# Side-chain substitutions in a minibinder against a Methyloligella DUF1491 protein

Target, a DUF1491 domain-containing protein from Methyloligella (possibly a single domain of it): MTRLKSELWVRAYMWRLEGEGVPTVIVRRGNTEAGAIYILINRLDRTVRLFGPAPAGLAEAAGERSFVALFEGRFVPEIDANERLMREAEFDPDLWVVEAEDRAGRHFLEDWLADDAGF

Starting minibinder, 92 residues: SLREKVLEYAEKMIKELREKIKSNSPKVIRKARRALGEFVDAFLEFIEKSGEYDDEMEDILLEILDLAFDMGDPEVAKKIWDFLVKIAKRLQ

The two are predicted to dock like this:
């Protein structure tokens, strides 16, 4: 087995951010082995960035557990991100949602990004 | 085998540290944090050098994260995070 378990990745991410003073919470708990992972970055100004798993074609070169920024990497109103996540969960009930709160909008996903929009 | 010995040691170490973190002694807790850090360094080095990354190794990493949480030790979490970045690149 050479795959990263979703729970290991999520737990390591949350504690990595906690060590930087960025609180995190599991908004939705997914499948421990292979659940798709979505990350919300909340700037505490009613806007968020949303990251999700890279699509298969783009992920091929980017590696294990790669991410893309949705909405072209923009901070969008929370309601828009939540509506997108509700649609995703209708098709994939096994997904995870983790939310981080940081006024500077730090995401700590640089090593995992499959495209430029997430930087 | 060396793999079996590493797993047996990891289970023993985790069990011992879970008991030590119940202590009211700051000195015992500080020693437990140091021991966890040293164990994590050795365990991650073993995986990197042997290439033996599998479900049992991931289960041990999850137990280590639980201990680090209970101890309030963010440095162990950073070590595991940096390791995950490395191992994901090896899968490419």
């Amino acid at each position: 087995m050479t795959r990263l378990k979703s729970e290991l990745w999520v737990r390591a991410y949350m504690w990595r951010l906690e060590g930087e003073g960025v609180p995190t919470v599991i908004v939705r708990r997914g499948n421990t082995e292979a659940g798709a992972i979505y990350i919300l970055i909340n700037r505490l100004d009613r806007t968020v960035r949303l990251f999700g798993p890279a699509p298969a074609g783009l992920a091929e070169a980017a590696g294990e557990r790669s991410f893309v920024a949705l909405f072209e990497g923009r901070f969008v109103p929370e309601i828009d991100a939540n509506e997108r996540l509700m649609r995703e969960a209708e098709f994939d009930p096994d997904l995870w949602v983790v939310e981080a709160e940081d006024r500077a909008g730090r995401h700590f996903l640089e090593d995992w990004l499959a495209d430029d929009a997430g930087f | 085998s060396l793999r079996e010995k590493v797993l047996e040691y990891a289970e023993k170490m985790i069990k011992e540290l879970r008991e030590k973190i119940k202590s009211n002694s700051p000195k015992v807790i500080r020693k437990a944090r140091r021991a966890l850090g040293e164990f994590v360094d050795a365990f991650l080095e073993f995986i990197e050098k042997s290439g033996e990354y599998d479900d049992e190794m991931e289960d041990i990493l999850l137990e280590i994260l639980d201990l680090a949480f209970d101890m309030g030790d963010p440095e162990v979490a950073k070590k595991i995070w940096d390791f995950l970045v490395k191992i994901a690149k090896r899968l490419q």

The site comprised a target helix running through L8, W9, A12, W15 and R16, the N-terminal loop before it, and patches around E64 and W112. The binder met it mainly with helix 3 (including E58, L62 and L65) and helix 4 (including W81, L84 and A88). All structures and binding effects described here were computed, and none was measured. Every substitution was made in the binder and compared with the working design, the best so far, which at first was the starting sequence.

## 1. Positions 58, 81 and 88

Changing E to Q at position 58, W to L at 81 and A to S at 88 gave a design that ranked lower. Q58 added a hydrogen bond to the target's R3 backbone. However, L81 no longer reached target W9, and S88 left target W112 while gaining a backbone hydrogen bond with E64. Reduced packing on these tryptophans may have outweighed the polar gains.

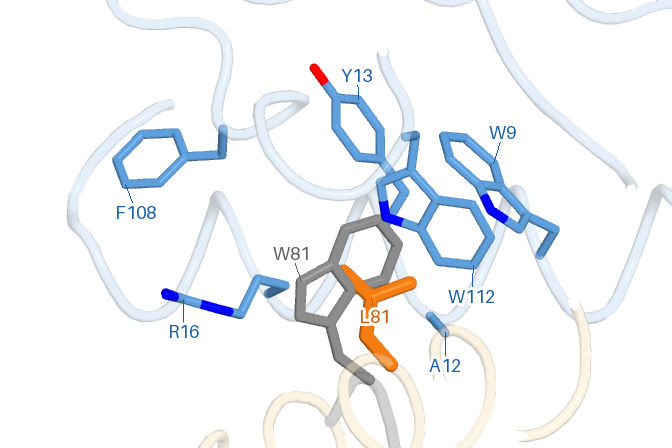
W to L at binder position 81 near target W9, Y13, R16 and W112, with the old side chain gray, the new one orange and target residues blue. Only one of the repeated predictions is pictured each time, with dashes for its possible hydrogen bonds; the description keeps to bonds found in a majority of the models.

## 2. Positions 84, 88 and 91

The substitutions L to F at position 84, A to Q at 88 and L to I at 91 were predicted to impair binding. F84 extended to target L4 and A12, and Q88 hydrogen-bonded to the target's R65 backbone. I91 lost target T2 and R3 and only grazed E64, which perhaps cost more than the additions returned.

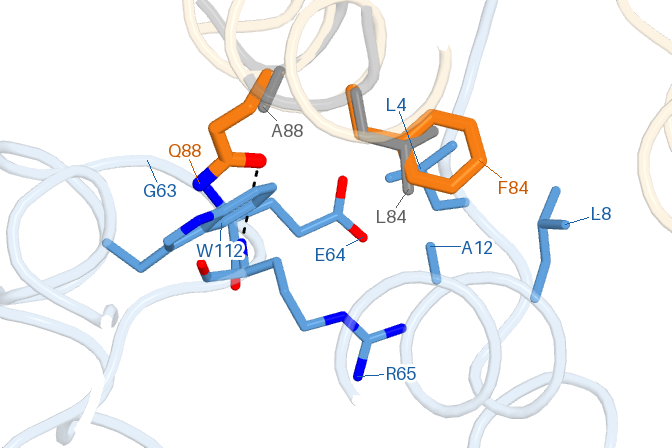
L to F at position 84 and A to Q at 88, with target L4, L8, A12, R65 and W112.

## 3. Positions 53, 55, 59 and 91

With Y to H at position 53, D to N at 55, D to N at 59 and L to Q at 91, the design ranked lower. H53 gained hydrogen bonds to target T2. Neutralizing binder D59 reduced its salt bridge with target K5 to a hydrogen bond, and N55 and Q91 made only faint contact. Weaker charge pairing and packing were both plausible causes.

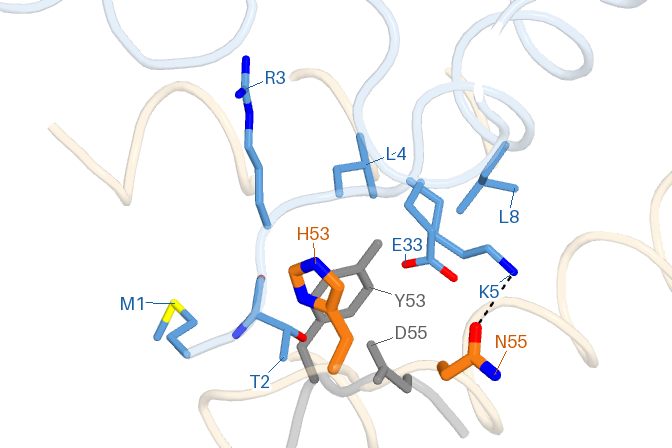
Y to H at position 53 and D to N at 55, with target T2, L4, K5 and E33.

## 4. Positions 84 and 91

Pairing L to F at position 84 with L to K at 91 was predicted to impair binding severely. F84 again widened its contacts, and binder K89 formed a salt bridge with target D111, but K91 had no lasting partner. Losing leucine's packing at 91, crowding by the ring at 84, or both could have been responsible.

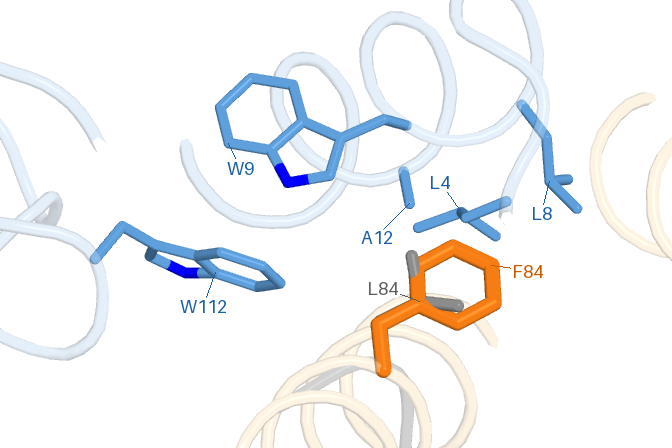
L to F at position 84, with target L4, L8, A12 and W112.

## 5. Positions 53, 69 and 85

A design carrying Y to S at position 53, F to K at 69 and V to E at 85 ranked lower. The small S53 gave up packing on target L4, whereas K69 still lay against target W15. E85 placed a negative charge beside target D111, probably a source of repulsion. Binder L84 also lost target L8.

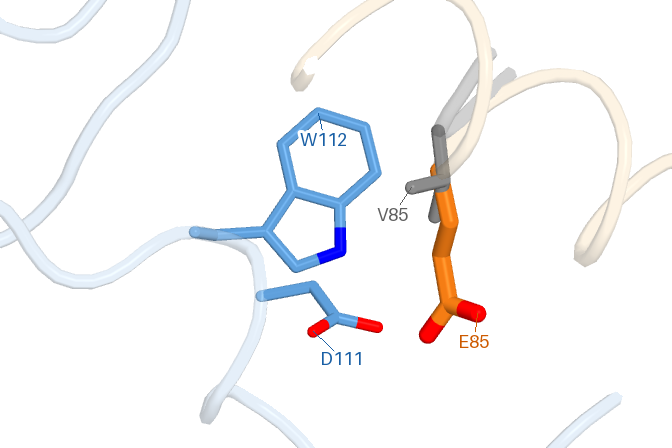
V to E at position 85, with target D111 and W112.

## 6. Positions 58 and 85

Substituting E to Q at position 58 and V to A at 85 was predicted to improve binding, and this became the working design. Q58 hydrogen-bonded to the backbones of target R3 and K5, where glutamate had bonded only to K5, and added packing on L4. An amide can donate as well as accept hydrogen bonds, which may suit this exposed backbone. A85 stayed on target W112 but left D111, and the salt bridge between binder D66 and target R11 disappeared. Neither substitution was tested alone.

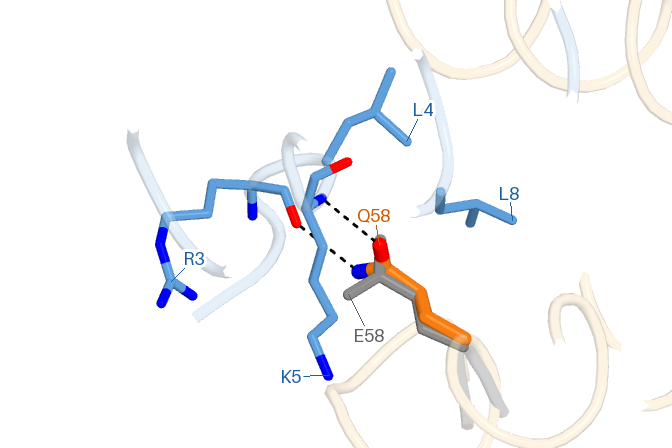
E to Q at position 58, with target R3, L4, K5 and L8.

## 7. Positions 74, 84 and 85

The combination of P to N at position 74, L to F at 84 and A to W at 85 ranked far lower. The binder shifted, with W85 reaching target Y13 and R16 and F84 leaving W112. Binder L61, L62 and L65 lost target L8, E7 and R11, respectively. The adjacent large rings may have displaced helix 4, loosening helix 3 in turn.

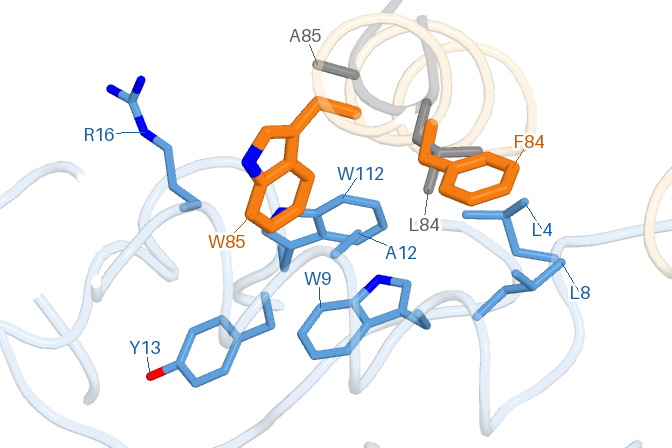
A to W at position 85 and L to F at 84, with the old binder laid onto the new pose near target L8, Y13, R16 and W112.

## 8. Positions 55, 58, 84 and 88

A large impairment of binding was predicted for D to E at position 55, Q to E at 58, L to A at 84 and A to S at 88. The binder could not be placed reliably, so contacts offered no explanation. The changes removed the amide at 58 and most of the side chain that had met target L8 and W112 from position 84.

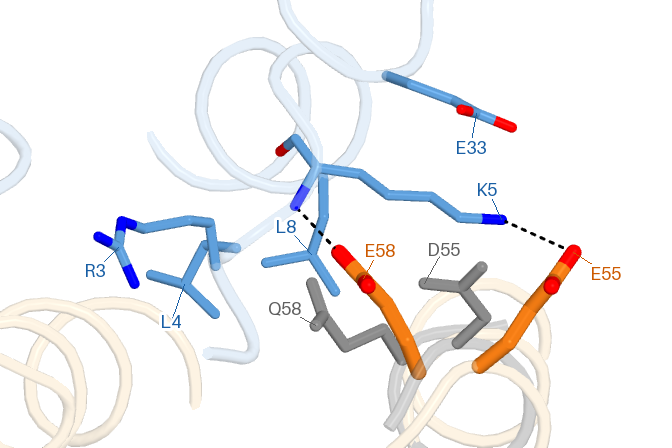
Q to E at position 58 and D to E at 55, with target R3, K5, L8 and E33.

## 9. Positions 58 and 88

Changing Q to M at position 58 and A to T at 88 gave a much lower rank. M58 preserved packing on target L4, K5 and L8 but lost the backbone hydrogen bonds, suggesting that shape alone was insufficient here. T88 also exchanged target E64 for L4 and may have contributed.

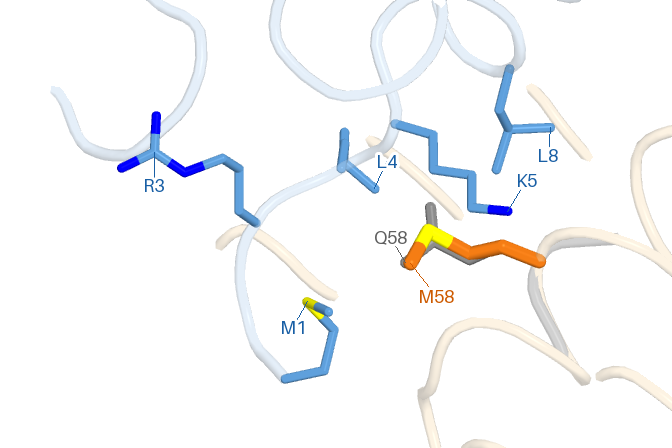
Q to M at position 58, with target R3, L4, K5 and L8.

## 10. Positions 58, 62, 65 and 81

Together, Q to W at position 58, L to M at 62, L to V at 65 and W to M at 81 were predicted to impair binding greatly. W58 hydrogen-bonded to target T2 in place of the R3 and K5 backbones. M62 kept its partners, but the smaller V65 and M81 lost target W15 and R16, respectively. Binder D66 regained its salt bridge with target R11, apparently too little to compensate.

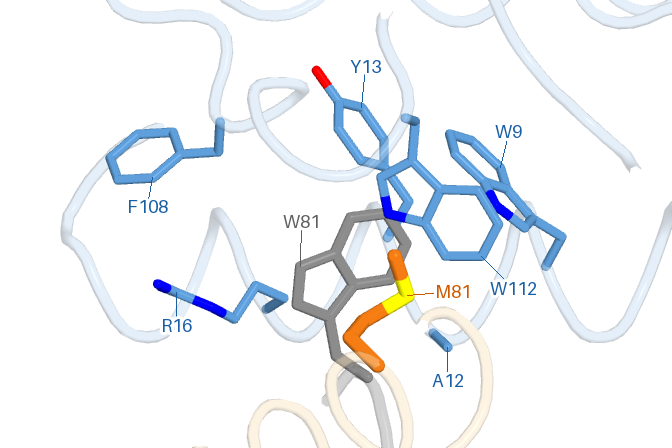
W to M at position 81, with target W9, A12, Y13, R16 and W112.

## 11. Positions 53 and 65

The design with Y to I at position 53 and L to R at 65 ranked far lower. Its binding geometry was uncertain. Binder L65 had rested on target R11, A12 and W15, so arginine would probably have brought a partly buried positive charge close to another.

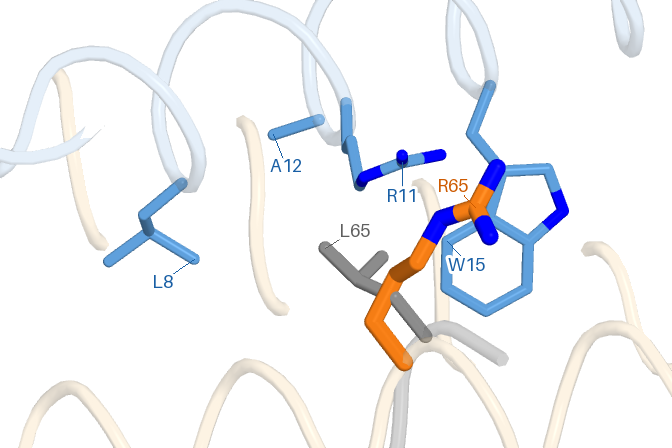
L to R at position 65, with target L8, R11, A12 and W15.

## 12. Positions 58, 84 and 92

Predicted binding was strongly impaired by Q to N at position 58, L to D at 84 and Q to N at 92. No dependable model of the complex emerged. Aspartate would be costly to bury against target L8 and W112, and the shorter amide at 58 might have fallen short of the target backbone.

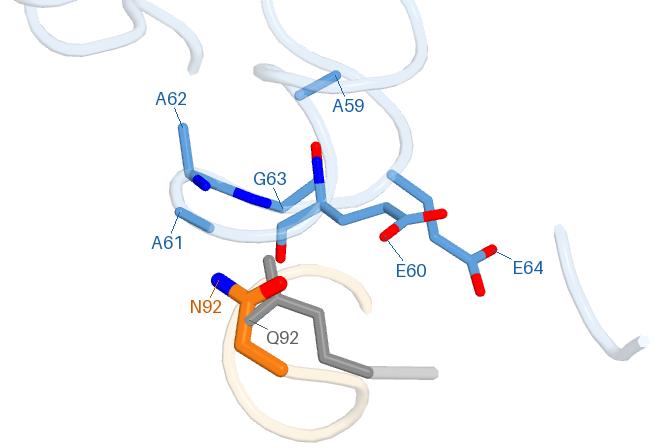
Q to N at position 92, with target A62, G63 and E64.

## 13. Positions 61, 65, 69 and 91

Introducing L to F at position 61, L to Y at 65, F to I at 69 and L to E at 91 lowered the rank sharply. Again, the binder's placement was unresolved. Rings at 61 and 65 may have been too bulky for the target helix around L8 and A12.

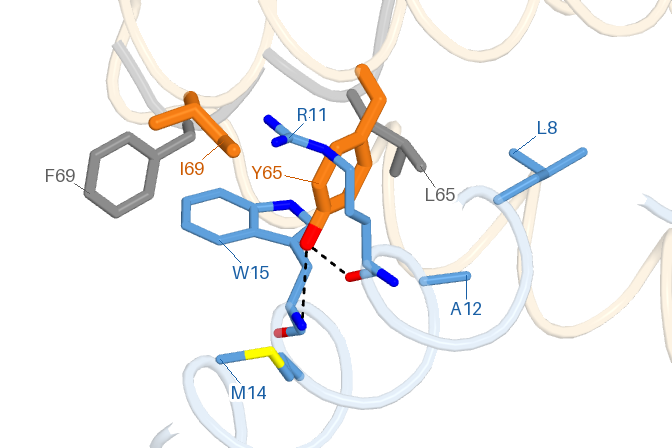
L to Y at position 65 and F to I at 69, with target R11, A12 and W15.

## 14. Positions 55, 85, 88 and 92

With D to S at position 55, A to P at 85, A to E at 88 and Q to E at 92, the rank was essentially unchanged, and the working design was kept. S55 removed a negative charge near target E33 and hydrogen-bonded to K5, while E88 bonded to the target's E64 and R65 backbones. These gains may have been offset by proline straining helix 4 and by E92 leaving target G63.

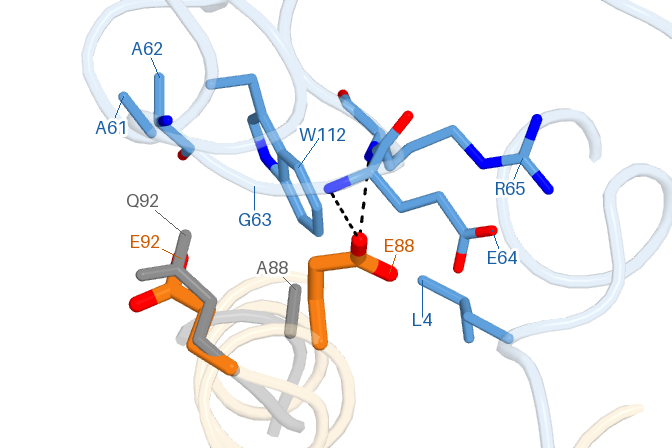
A to E at position 88 and Q to E at 92, with target G63, E64, R65 and W112.

## 15. Positions 53, 77 and 88

The substitutions Y to F at position 53, A to G at 77 and A to N at 88 ranked higher and were carried forward. F53 packed on target L4 and made a backbone hydrogen bond to T2, whereas the tyrosine had by then only brushed T2. N88 hydrogen-bonded to the target's R65 backbone, formed a main-chain bond with E64, and packed on L4, R65 and W112. G77 largely withdrew from target W15, so the benefit more likely came from 53, 88 or both.

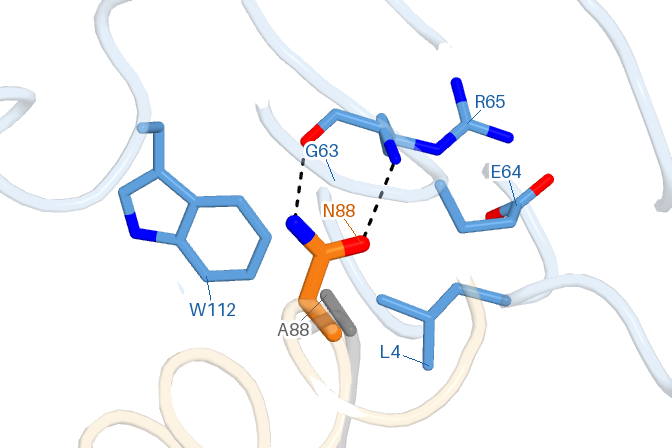
A to N at position 88, with target L4, E64, R65 and W112.

## 16. Positions 59, 62, 81 and 88

Changing D to E at position 59, L to F at 62, W to L at 81 and N to S at 88 was predicted to impair binding substantially. E59, F62 and L81 kept the same target partners, although leucine offers less surface than tryptophan. The clearest loss was at S88, which retained only packing on target E64 and none of the hydrogen bonds.

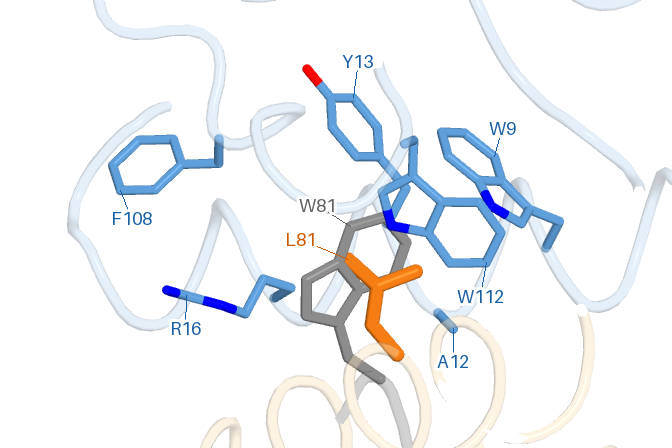
W to L at position 81, with target W9, A12, Y13, R16 and W112.

## 17. Positions 20, 69, 72 and 74

An improvement in binding was predicted for K to R at position 20, F to K at 69, G to N at 72 and P to K at 74, and all four entered the working design. K74 packed on target G19, which proline had only skimmed. K69 kept target W15, as a lysine's aliphatic stem can lie along an aromatic ring. R20 had no stable target contact, and N72 remained marginal. These small contact changes did not clearly explain the gain.

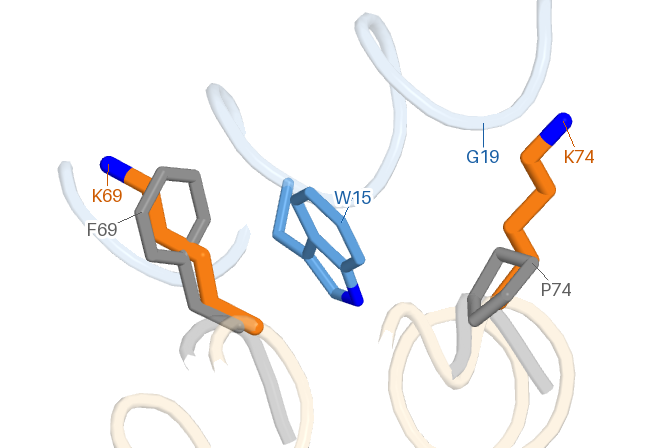
P to K at position 74 and F to K at 69, with target W15 and G19.

## 18. Positions 58, 72 and 80

The design bearing Q to E at position 58, N to E at 72 and I to K at 80 ranked much lower. It yielded no trustworthy bound arrangement. Besides removing the amide at 58, it put a charge at 80, where an isoleucine with little target contact may have supported the binder's own core.

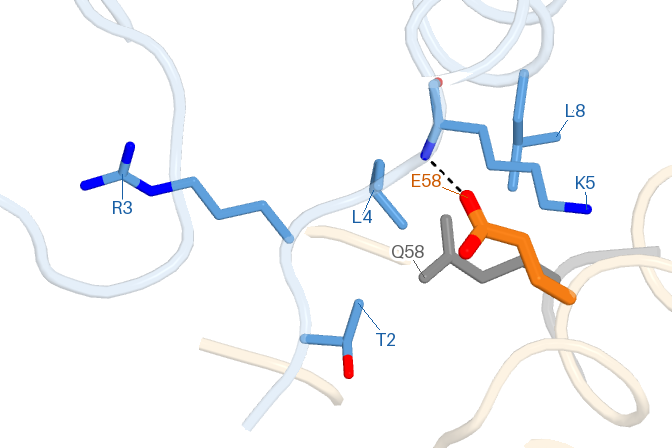
Q to E at position 58, with target R3, L4, K5 and L8.

## 19. Positions 53, 74, 80 and 84

Substituting F to I at position 53, K to A at 74, I to L at 80 and L to A at 84 was predicted to impair binding markedly. I53 and A74 kept only glancing contacts, L80 had no steady one, and A84 no longer reached target L8. Binder N88 also lost its hydrogen bond to the target's A62 backbone. Packing thus thinned at several points, a likely cause of the decline.

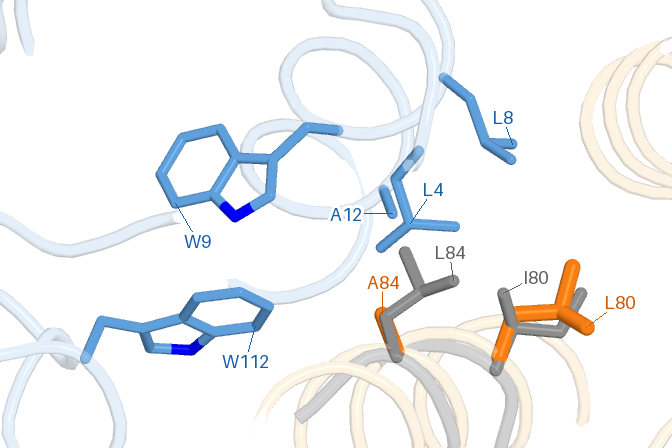
L to A at position 84 and I to L at 80, with target L8, A12 and W112.

## The final design

Design 17 was the best overall, combining the substitutions of designs 6, 15 and 17. It ranked far higher than the start, and its interface was predicted with confidence.

Final sequence: SLREKVLEYAEKMIKELRERIKSNSPKVIRKARRALGEFVDAFLEFIEKSGEFDDEMQDILLEILDLAKDMNDKEVGKKIWDFLAKINKRLQ

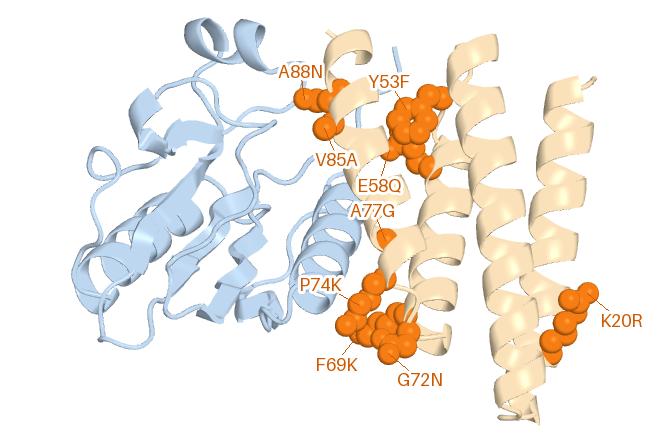
The whole final complex, with the target pale blue, the binder pale orange and side chains that differ from the start as orange spheres.

## What the predictions favor

Because substitutions came in groups, these preferences are inferences. The predictions favored a hydrophobic center, with binder L61, L62 and L65 along the target helix, W81 spanning target W9, A12, Y13, R16 and W112, and L84 bridging target L8 and W112. Every design that altered one of these ranked lower.

On the flanks, they favored amides that bond to exposed target backbone: binder Q58 at target R3 and K5, and N88 at the target's A62 to R65 stretch. Supporting contacts came from binder F53 and L91 on target L4, an acid at 59 paired with target K5, a small residue at 85 against target W112, and lysines at 69 and 74 on target W15 and G19.

The predictions argued against smaller side chains at 81, any change of size at 84, charge or added bulk in the leucine patch, replacing Q58, and an acid or large ring at 85. Extra contacts at the edges generally did not rescue a design that had disturbed the center.